Tuning an antibody against cystatin B, mutation by mutation

The starting design is an antibody Fv, a paired VH and VL, set against cystatin B from the duck genus Anas. Every structure and binding effect here is a model prediction, and experiments might show something different.

Target sequence: MLCGGASATKPATSETQKIADEVKPQLEEKEGKTFDVFTAVEYKTQVVAGTNYFIKVHVGNDEFVHLRVFKSLPHENKPLSLHGYQSSKLKHDELTYF

Starting design: VH: DVQLQESGPSLVKPSQTLSLTCSVTGDSVKRRSWSWIRKFPGNRLEYMGFVDSKGKTYYNPSLKSRISITRDTSKNQYYLDLNSVTTEDTATYYCANRNLYYWGQGTLVTVSA VL: DIVLTQSPATLSVTPGNSVSLSCRASQSIDFVLHWYQQKSHESPRLLIKYADIRESGIPSRFSGSGSGTDFTLSINSVETEDFGMYFCQQPLGDPYTFGGGTKLEIK

The predicted pose of the binder on its target:
């Protein structure tokens, strides 16, 4: 019944890549491995008390991960935080709200 | 910190196989993808190929079946073999990780009769 | 193969002046282009990744711009240590390819 402040899925930009790169170390720690390929391909946003970014990232070998990255409100000046992720995704798996 | 160092002969005769070793410290060869790049006289760079963390290889089609990239995870090394070399294979050879953030110092290999 | 064409091949500049180096791709590579500097007898050094993200430790006088097929590396107020070769590189298509390079030299 209620709709969130969600956006359509958009192609990644270098700004999207910058967001992904900022949380890459957090993902690598949680996964216990390094990613030699980490290219953002698309994203969408959700307005909360801040903004959630849902980013599809290509990690090589036709494998993808979906990230949920929280960006706090501007006046809070907090670093980006990886709040969730889904590994072992495929190219055509749609970004969801998770 | 990840460091890479090339080693091998500096002179190879035409028709022979060029063989180089890359020694990796500061990371495990098993855990990343590792590549070879060469720079020709005249400053042209060519990405030759890589071996991934599962040992699978990708080779630049320009090198066809002449190239082989292998690894020895127990020695933390990976290798380049380039068969049937000609003087046109004279270049500085670099090892690097797949996405080219870490580079070795390079080694000049001259192919000459 | 994705061809990267760099221009000019050589760029002569007096230190203190600003320059722009061009890299053009034969097909769209979105934002996925890296810039490298190589001085004599050194390994290539990553300057800019993903068209406009400056690598850690790179001076702010270096900047990148562009997307699609047209990319620019800008150096504001060139310093004597900046002279050398500059290469663009794309890791989007297989094989990875480099531009032919631009030599930055003192005027």
């Amino acid at each position: 019944m209620l709709c969130g402040g969600a956006s359509a899925t958009k192609p990644a930009t270098s700004e999207t890549q910058k967001i992904a790169d900022e949380v890459k170390p957090q993902l690598e720690e949680k996964e216990g491995k390094t990613f030699d390929v980490f290219t953002a391909v698309e994203y969408k946003t959700q307005v909360v008390a801040g903004t959630n970014y849902f980013i599809k990232v290509h990690v090589g070998n036709d494998e993808f991960v979906h990230l949920r990255v929280f960006k706090s409100l501007p006046h809070e000046n907090k670093p980006l935080s990886l709040h969730g992720y889904q590994s072992s995704k495929l190219k055509h798996d749609e970004l969801t709200y998770f | 910190d990840v460091q890479l160092q090339e080693s091998g002969p500096s002179l190879v005769k035409p028709s022979q196989t060029l063989s180089l070793t890359c020694s990796v410290t500061g990371d495990s060869v098993k855990r990343r993808s590792w590549s070879w790049i060469r720079k020709f006289p005249g400053n042209r760079l060519e990405y030759m190929g890589f071996v991934d963390s599962k040992g699978k290889t990708y080779y630049n089609p320009s090198l066809k079946s002449r190239i082989s990239i292998t690894r020895d995870t127990s020695k933390n090394q990976y290798y380049l073999d380039l068969n049937s070399v000609t003087t046109e294979d004279t270049a500085t050879y670099y090892c690097a990780n797949r996405n080219l953030y870490y580079w070795g110092q390079g080694t000049l290999v001259t192919v000459s009769a | 193969d994705i061809v990267l064409t760099q221009s000019p091949a050589t760029l002569s500049v007096t230190p203190g002046n600003s320059v722009s180096l061009s890299c053009r791709a034969s097909q769209s590579i979105d934002f996925v282009l890296h810039w490298y500097q190589q001085k004599s007898h050194e390994s290539p050094r990553l300057l800019i990744k993903y068209a406009d993200i400056r690598e850690s430790g790179i001076p702010s006088r270096f900047s990148g711009s562009g997307s699609g097929t047209d990319f620019t590396l800008s150096i504001n107020s060139v310093e004597t240590e900046d002279f050398g070769m500059y290469f663009c590189q794309q890791p989007l298509g297989d094989p990875y390819t480099f531009g032919g390079g631009t030599k930055l030299e003192i005027k």

Residues are numbered sequentially along each chain, not by an antibody scheme, and binder residues carry the label VH or VL.

The VH sits against a target loop. In CDR-H1, VH R32 rests against target T34 and D36 and forms a salt bridge with D36, while VH S33 hydrogen-bonds to D36 through both backbone and side chain. In CDR-H3, VH R98 leans on target V37, and VH N99 hydrogen-bonds to the backbone of D36.

The VL covers a target helix and the loop leading into it. VL F31, in CDR-L1, lies across target A12, T13, S14 and Q17. In CDR-L2, VL Y50 meets Q17, VL D52 hydrogen-bonds to S14, and VL I53 lies against Q17 and K18.

1. What happens with VH R98L and VL F31S? Prediction: the pair binds far worse, and the starting design stays. VH R98 lay against target V37, and VL F31 spanned target A12 to S14 and Q17. The variant cannot be placed reliably, so its new contacts are unknown. Serine offers little of a ring's surface and leucine lacks arginine's reach and charge, so either could be responsible.

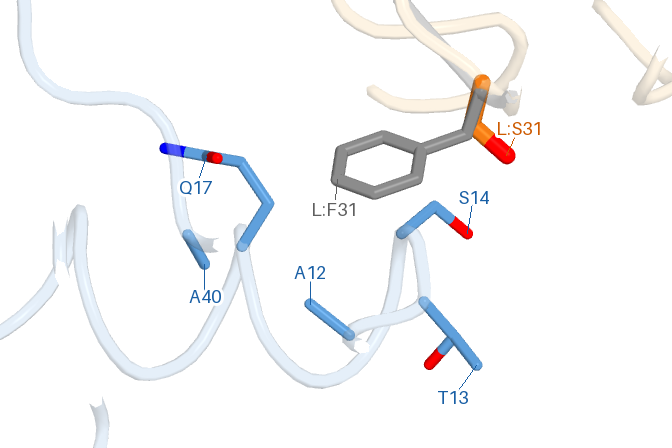
VL F31S laid onto the earlier pose near target A12, T13, S14, Q17 and A40, with the old side chain gray, the new one orange and target residues blue. Each close-up shows one of several predicted models, with close polar atoms joined by dashes; a bond that most other predictions lack is treated as absent in the text.

2. How do VH S33K and VL F31R fare? Prediction: the calculation strongly disfavors them, and neither is kept. No dependable binding arrangement emerges. Lysine might seem a natural partner for target D36, but it is much longer than the serine that bonded there and may not fit. At VL 31, a flexible, charged arginine is probably a poor substitute for a flat, nonpolar ring.

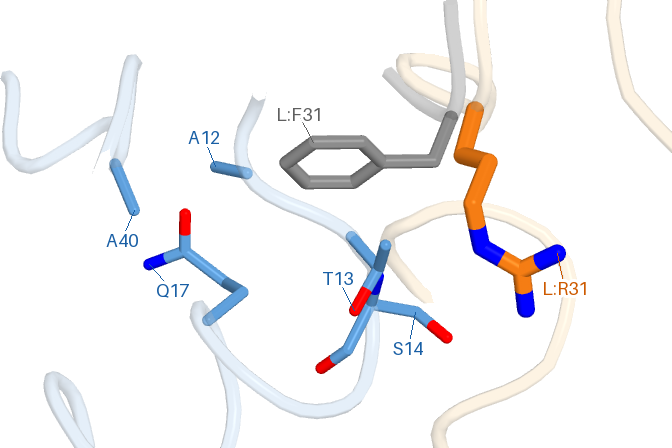
VL F31R laid onto the earlier pose, with target A12, T13, S14, Q17 and A40.

3. What about VL D52Q with VL Y96P? Prediction: binding is greatly reduced, so both are dropped. VL D52 hydrogen-bonded to target S14, while VL Y96, in CDR-L3, only grazed target V37. The variant's position on the target is uncertain. Glutamine can form hydrogen bonds but is longer and uncharged, and proline could reshape CDR-L3.

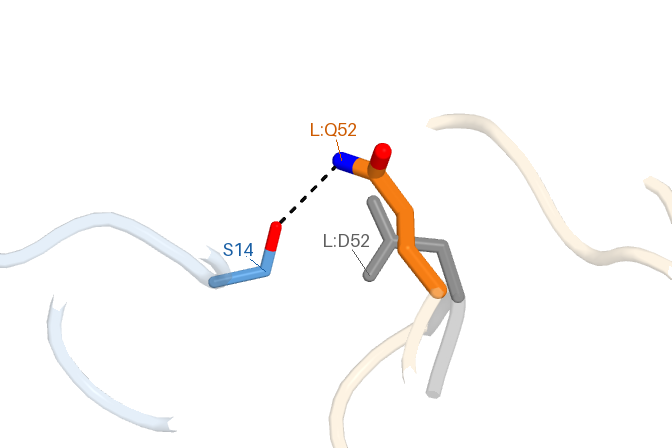
VL D52Q beside target S14.

4. What do VH D52N and VH N99T do? Prediction: binding is essentially unchanged, and the starting design remains the best design so far. VH 52, in CDR-H2, brushes target N61 as either aspartate or asparagine. At VH 99, threonine gives up the hydrogen bond to the target D36 backbone and keeps only a faint contact. That bond seems dispensable, unless the other mutation offsets its loss.

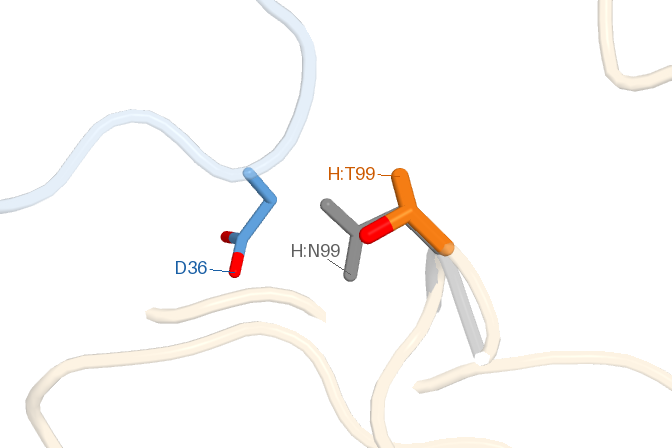
VH N99T beside target D36.

5. How does CDR-L2 respond to VL Y50R, D52E and I53V? Prediction: the trio is very harmful and is set aside. The original residues met target S14, Q17 and K18 along the helix, and the model finds no convincing fit for their replacements. Arginine removes a ring and brings positive charge near the positive K18, glutamate extends the acid's reach, and valine trims a nonpolar surface. Their effects cannot be separated.

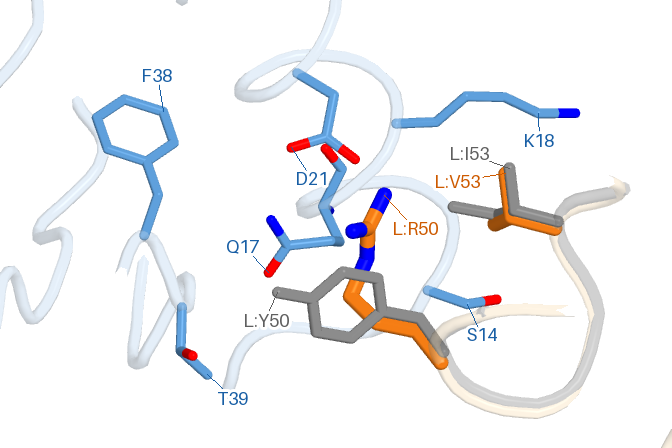
VL Y50R and I53V laid onto the earlier pose, with target S14, Q17, K18, D21, F38 and T39.

6. What comes of VH N99D, VL F31L and VL Y96H? Prediction: this variant binds much worse and is not kept. Its placement is unreliable. Aspartate puts a negative charge where asparagine bonded to target D36, itself acidic, and histidine alters the light touch on target V37. Leucine keeps VL 31 hydrophobic but loses the flat face that covered target A12 to S14 and Q17. Ring shape may matter there, though VL F31 has only been changed alongside other residues.

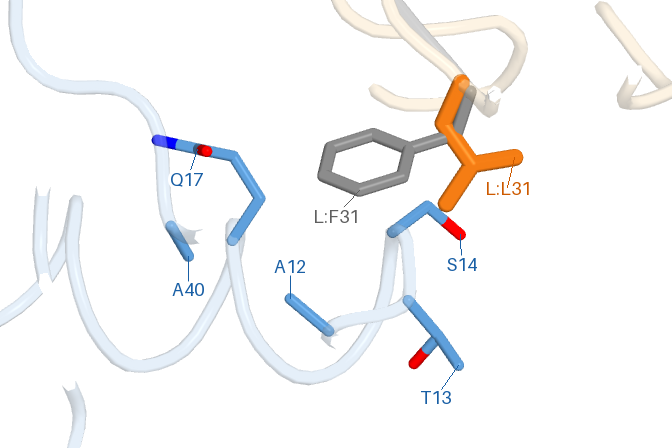
VL F31L laid onto the earlier pose, with target A12, T13, S14, Q17 and A40.

7. What is the effect of VH R98N plus VL Y50D? Prediction: binding drops sharply, leaving the starting design in place. Large side chains that lay against target V37 and Q17, respectively, become short polar ones, and the model cannot settle on a complex. Lost surface is a plausible cause. Aspartate at VL 50 may also be repelled by nearby target D21.

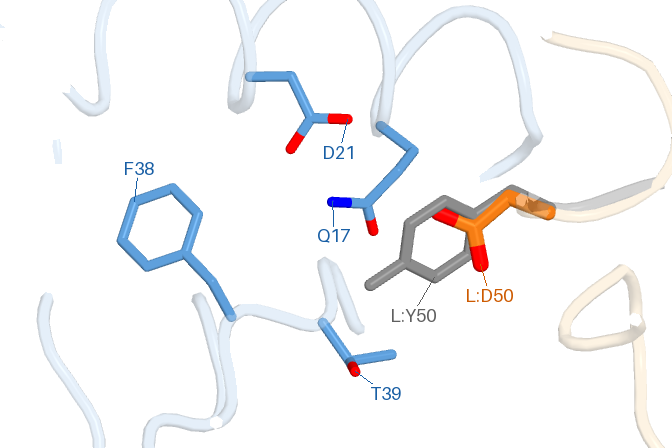
VL Y50D laid onto the earlier pose, with target Q17, D21, F38 and T39.

8. How do VL Y50W and VL G93T compare? Prediction: binding is improved, and both mutations enter the best design so far. Tryptophan keeps the contact with target Q17, reaches T39 on a target strand and hydrogen-bonds to D21 on the helix. Its larger ring system, with an NH to donate, seems well suited to spanning helix and strand. VL I53 loses Q17 but stays against K18. VL 93, in CDR-L3, makes no lasting contact before or after, so tryptophan is the likelier contributor, though it is not tested alone.

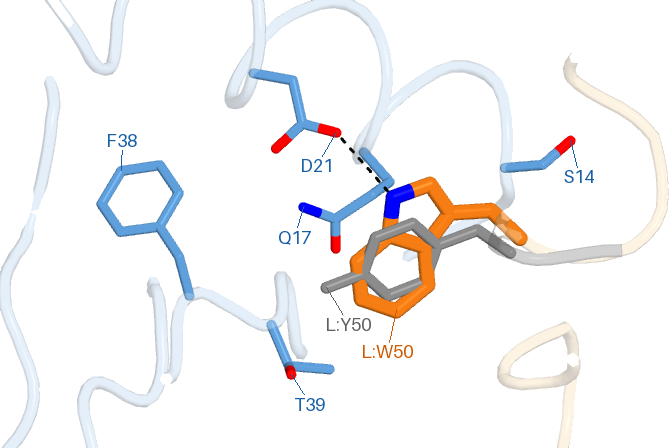
VL Y50W with target S14, Q17, D21, F38 and T39.

9. What follows from VH R98I and VL I53Y? Prediction: the pair is strongly disfavored, and the trial 8 design stays. The old residues lay against target V37 and K18, respectively, and the variant has no trustworthy placement. Isoleucine, like leucine and asparagine before it, may lack the length or charge that arginine supplies. Tyrosine could also be too bulky against the helix.

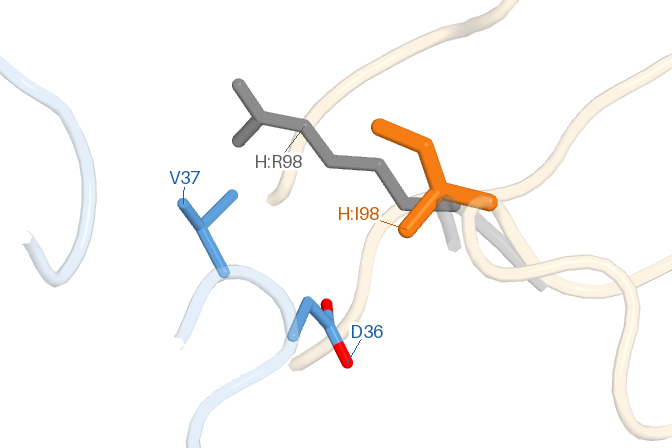
VH R98I with target D36 and V37.

10. What about VH R31Y, VH S33A and VL A51L together? Prediction: they bind better, and all three carry forward. VH 31 hydrogen-bonds to target T34 through its backbone, so tyrosine preserves that link. Alanine at VH 33 still nestles against target D36 and keeps its backbone hydrogen bond, but loses the one from serine's hydroxyl. The VH R32 salt bridge to D36 also disappears, and VL 51 has no persistent contact either way. These contacts do not explain the gain, but they suggest that neither lost interaction is essential.

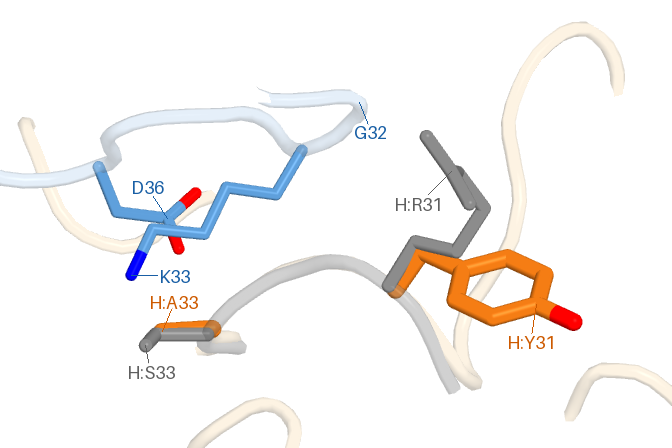
VH S33A and R31Y with target G32, K33 and D36.

11. How do VH N99R and VL D52Y perform? Prediction: the variant binds far worse, so the trial 10 design is retained. VH N99 by now only skimmed target D36, while VL D52 still hydrogen-bonded to target S14. Both replacements are much larger, and no clear binding mode is found. Crowding could outweigh any attraction between arginine and D36, and tyrosine is unlikely to reproduce the geometry of aspartate's bond.

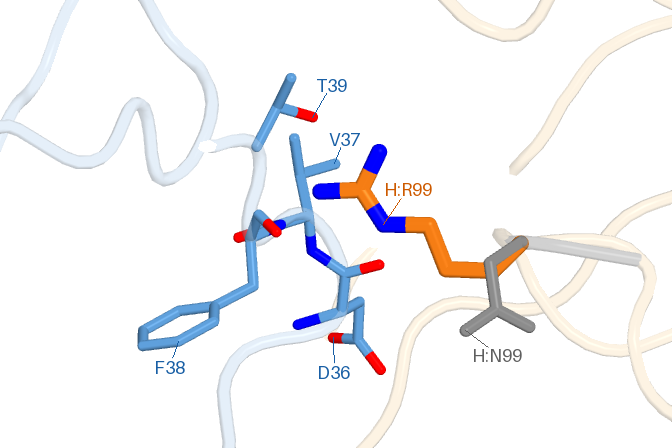
VH N99R laid onto the earlier pose, with target D36, V37, F38 and T39.

12. What happens when VH N99T is paired with VL D30Q? Prediction: the pair is helpful and joins the best design so far. Threonine trades a marginal contact with target D36 for a snug one with V37, plausibly through its methyl group. In CDR-L1, VL D30 had no regular contact, whereas the longer glutamine lightly reaches target P11, A12 and V41. VH N99T was also part of the neutral trial 4, so the gain may come from the glutamine or depend on the mutations adopted since.

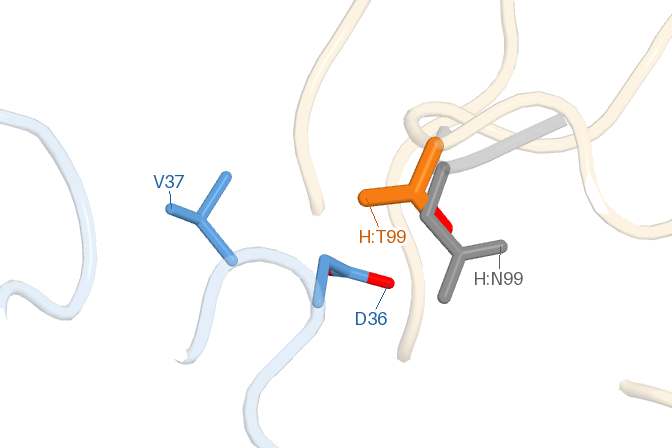
VH N99T with target D36 and V37.

13. What do VH R32A and VL Y96D bring? Prediction: binding is much reduced, and both are discarded. Even without its salt bridge, VH R32 rested against target T34, which alanine is probably too short to do. Aspartate replaces the ring that grazed target V37 with a charge. The modelled complex is too uncertain to show new contacts. Every variant at VL 96 has fared badly, so this tyrosine may support the binder's own shape, though it has never changed alone.

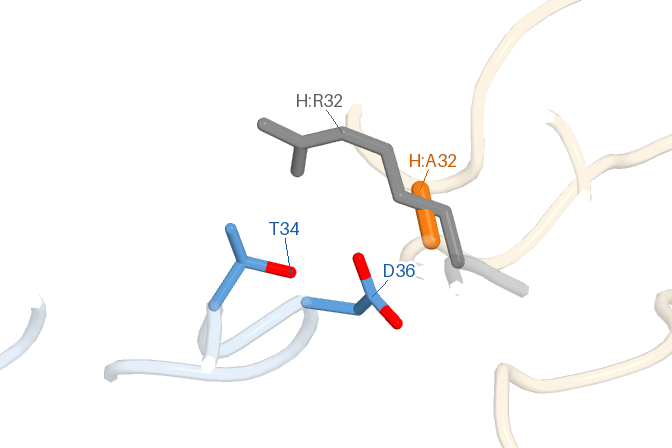
VH R32A with target T34 and D36.

14. What if VH Y31R, VH T99N and VL W50Y restore the starting residues? Prediction: the variant binds worse, and the trial 12 design stays. VH 31 keeps its backbone bond to target T34. Asparagine at VH 99 loses target V37 and returns to a faint contact with D36. Tyrosine at VL 50 retains target Q17 but gives up T39 and the hydrogen bond to D21. The decline fits a role for tryptophan and threonine without isolating either.

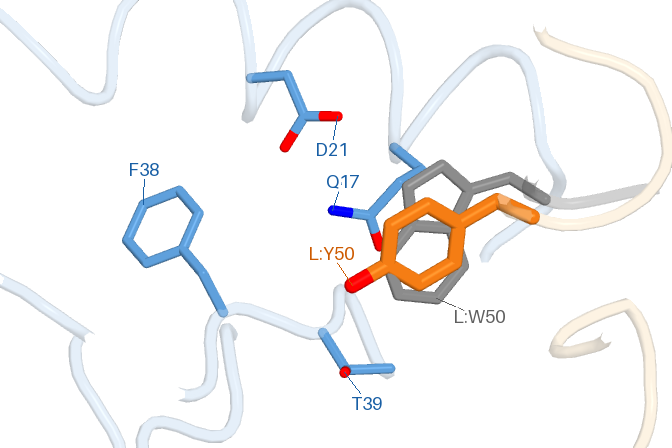
VL W50Y with target Q17, D21, F38 and T39.

15. How do VH A33F and VL I53V fare? Prediction: they are strongly disfavored and are not kept. Phenylalanine maintains alanine's backbone bond and contact with target D36, valine still meets target K18, and VH R32 even gains contact with D36. The contacts therefore do not account for the drop. A large ring may strain a site that suits serine and alanine, or valine may cover K18 less well.

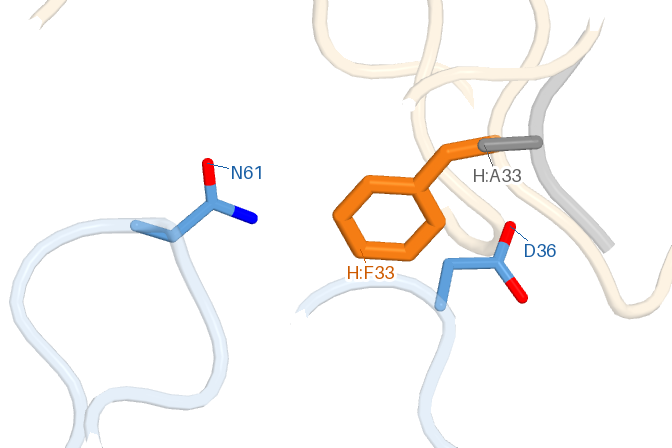
VH A33F with target D36 and N61.

The best design overall comes from trial 12. It carries VH R31Y, S33A and N99T, and VL D30Q, Y50W, A51L and G93T. It is predicted to bind far better than the start, with a confidently modelled interface.

Final design: VH: DVQLQESGPSLVKPSQTLSLTCSVTGDSVKYRAWSWIRKFPGNRLEYMGFVDSKGKTYYNPSLKSRISITRDTSKNQYYLDLNSVTTEDTATYYCANRTLYYWGQGTLVTVSA VL: DIVLTQSPATLSVTPGNSVSLSCRASQSIQFVLHWYQQKSHESPRLLIKWLDIRESGIPSRFSGSGSGTDFTLSINSVETEDFGMYFCQQPLTDPYTFGGGTKLEIK

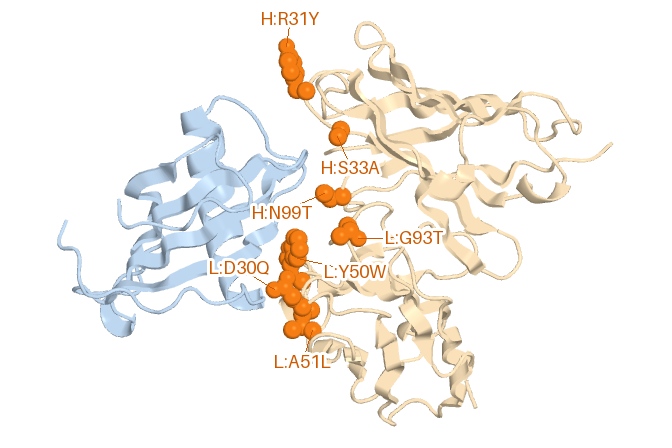
The whole final complex, with the target pale blue, the binder pale orange and side chains that differ from the start as orange spheres.

So what does this target want? Because mutations always came in groups, the preferences at single positions are inferences. Around the target helix, the predictions favor aromatic surface: VL F31 across A12, T13, S14 and Q17, and VL W50 against Q17 and T39 with a hydrogen bond to D21. Beside these, they favor the short acid VL D52 bonding to S14 and the nonpolar VL I53 against K18.

Along the target loop, they favor backbone hydrogen bonds from VH 31 to T34 and from a small residue at VH 33 to D36. Long arginines belong at VH 32, against T34, and VH 98, against D36 and V37, with a compact threonine at VH 99 also meeting V37. A salt bridge to D36 appears optional.

The calculations argue against losing the rings at VL 31, 50 and 96, lengthening VL D52, swapping VL I53 for valine or tyrosine, and shortening VH R32 or R98. They also disfavor variants with bulk at VH 33 or charge at VH 99.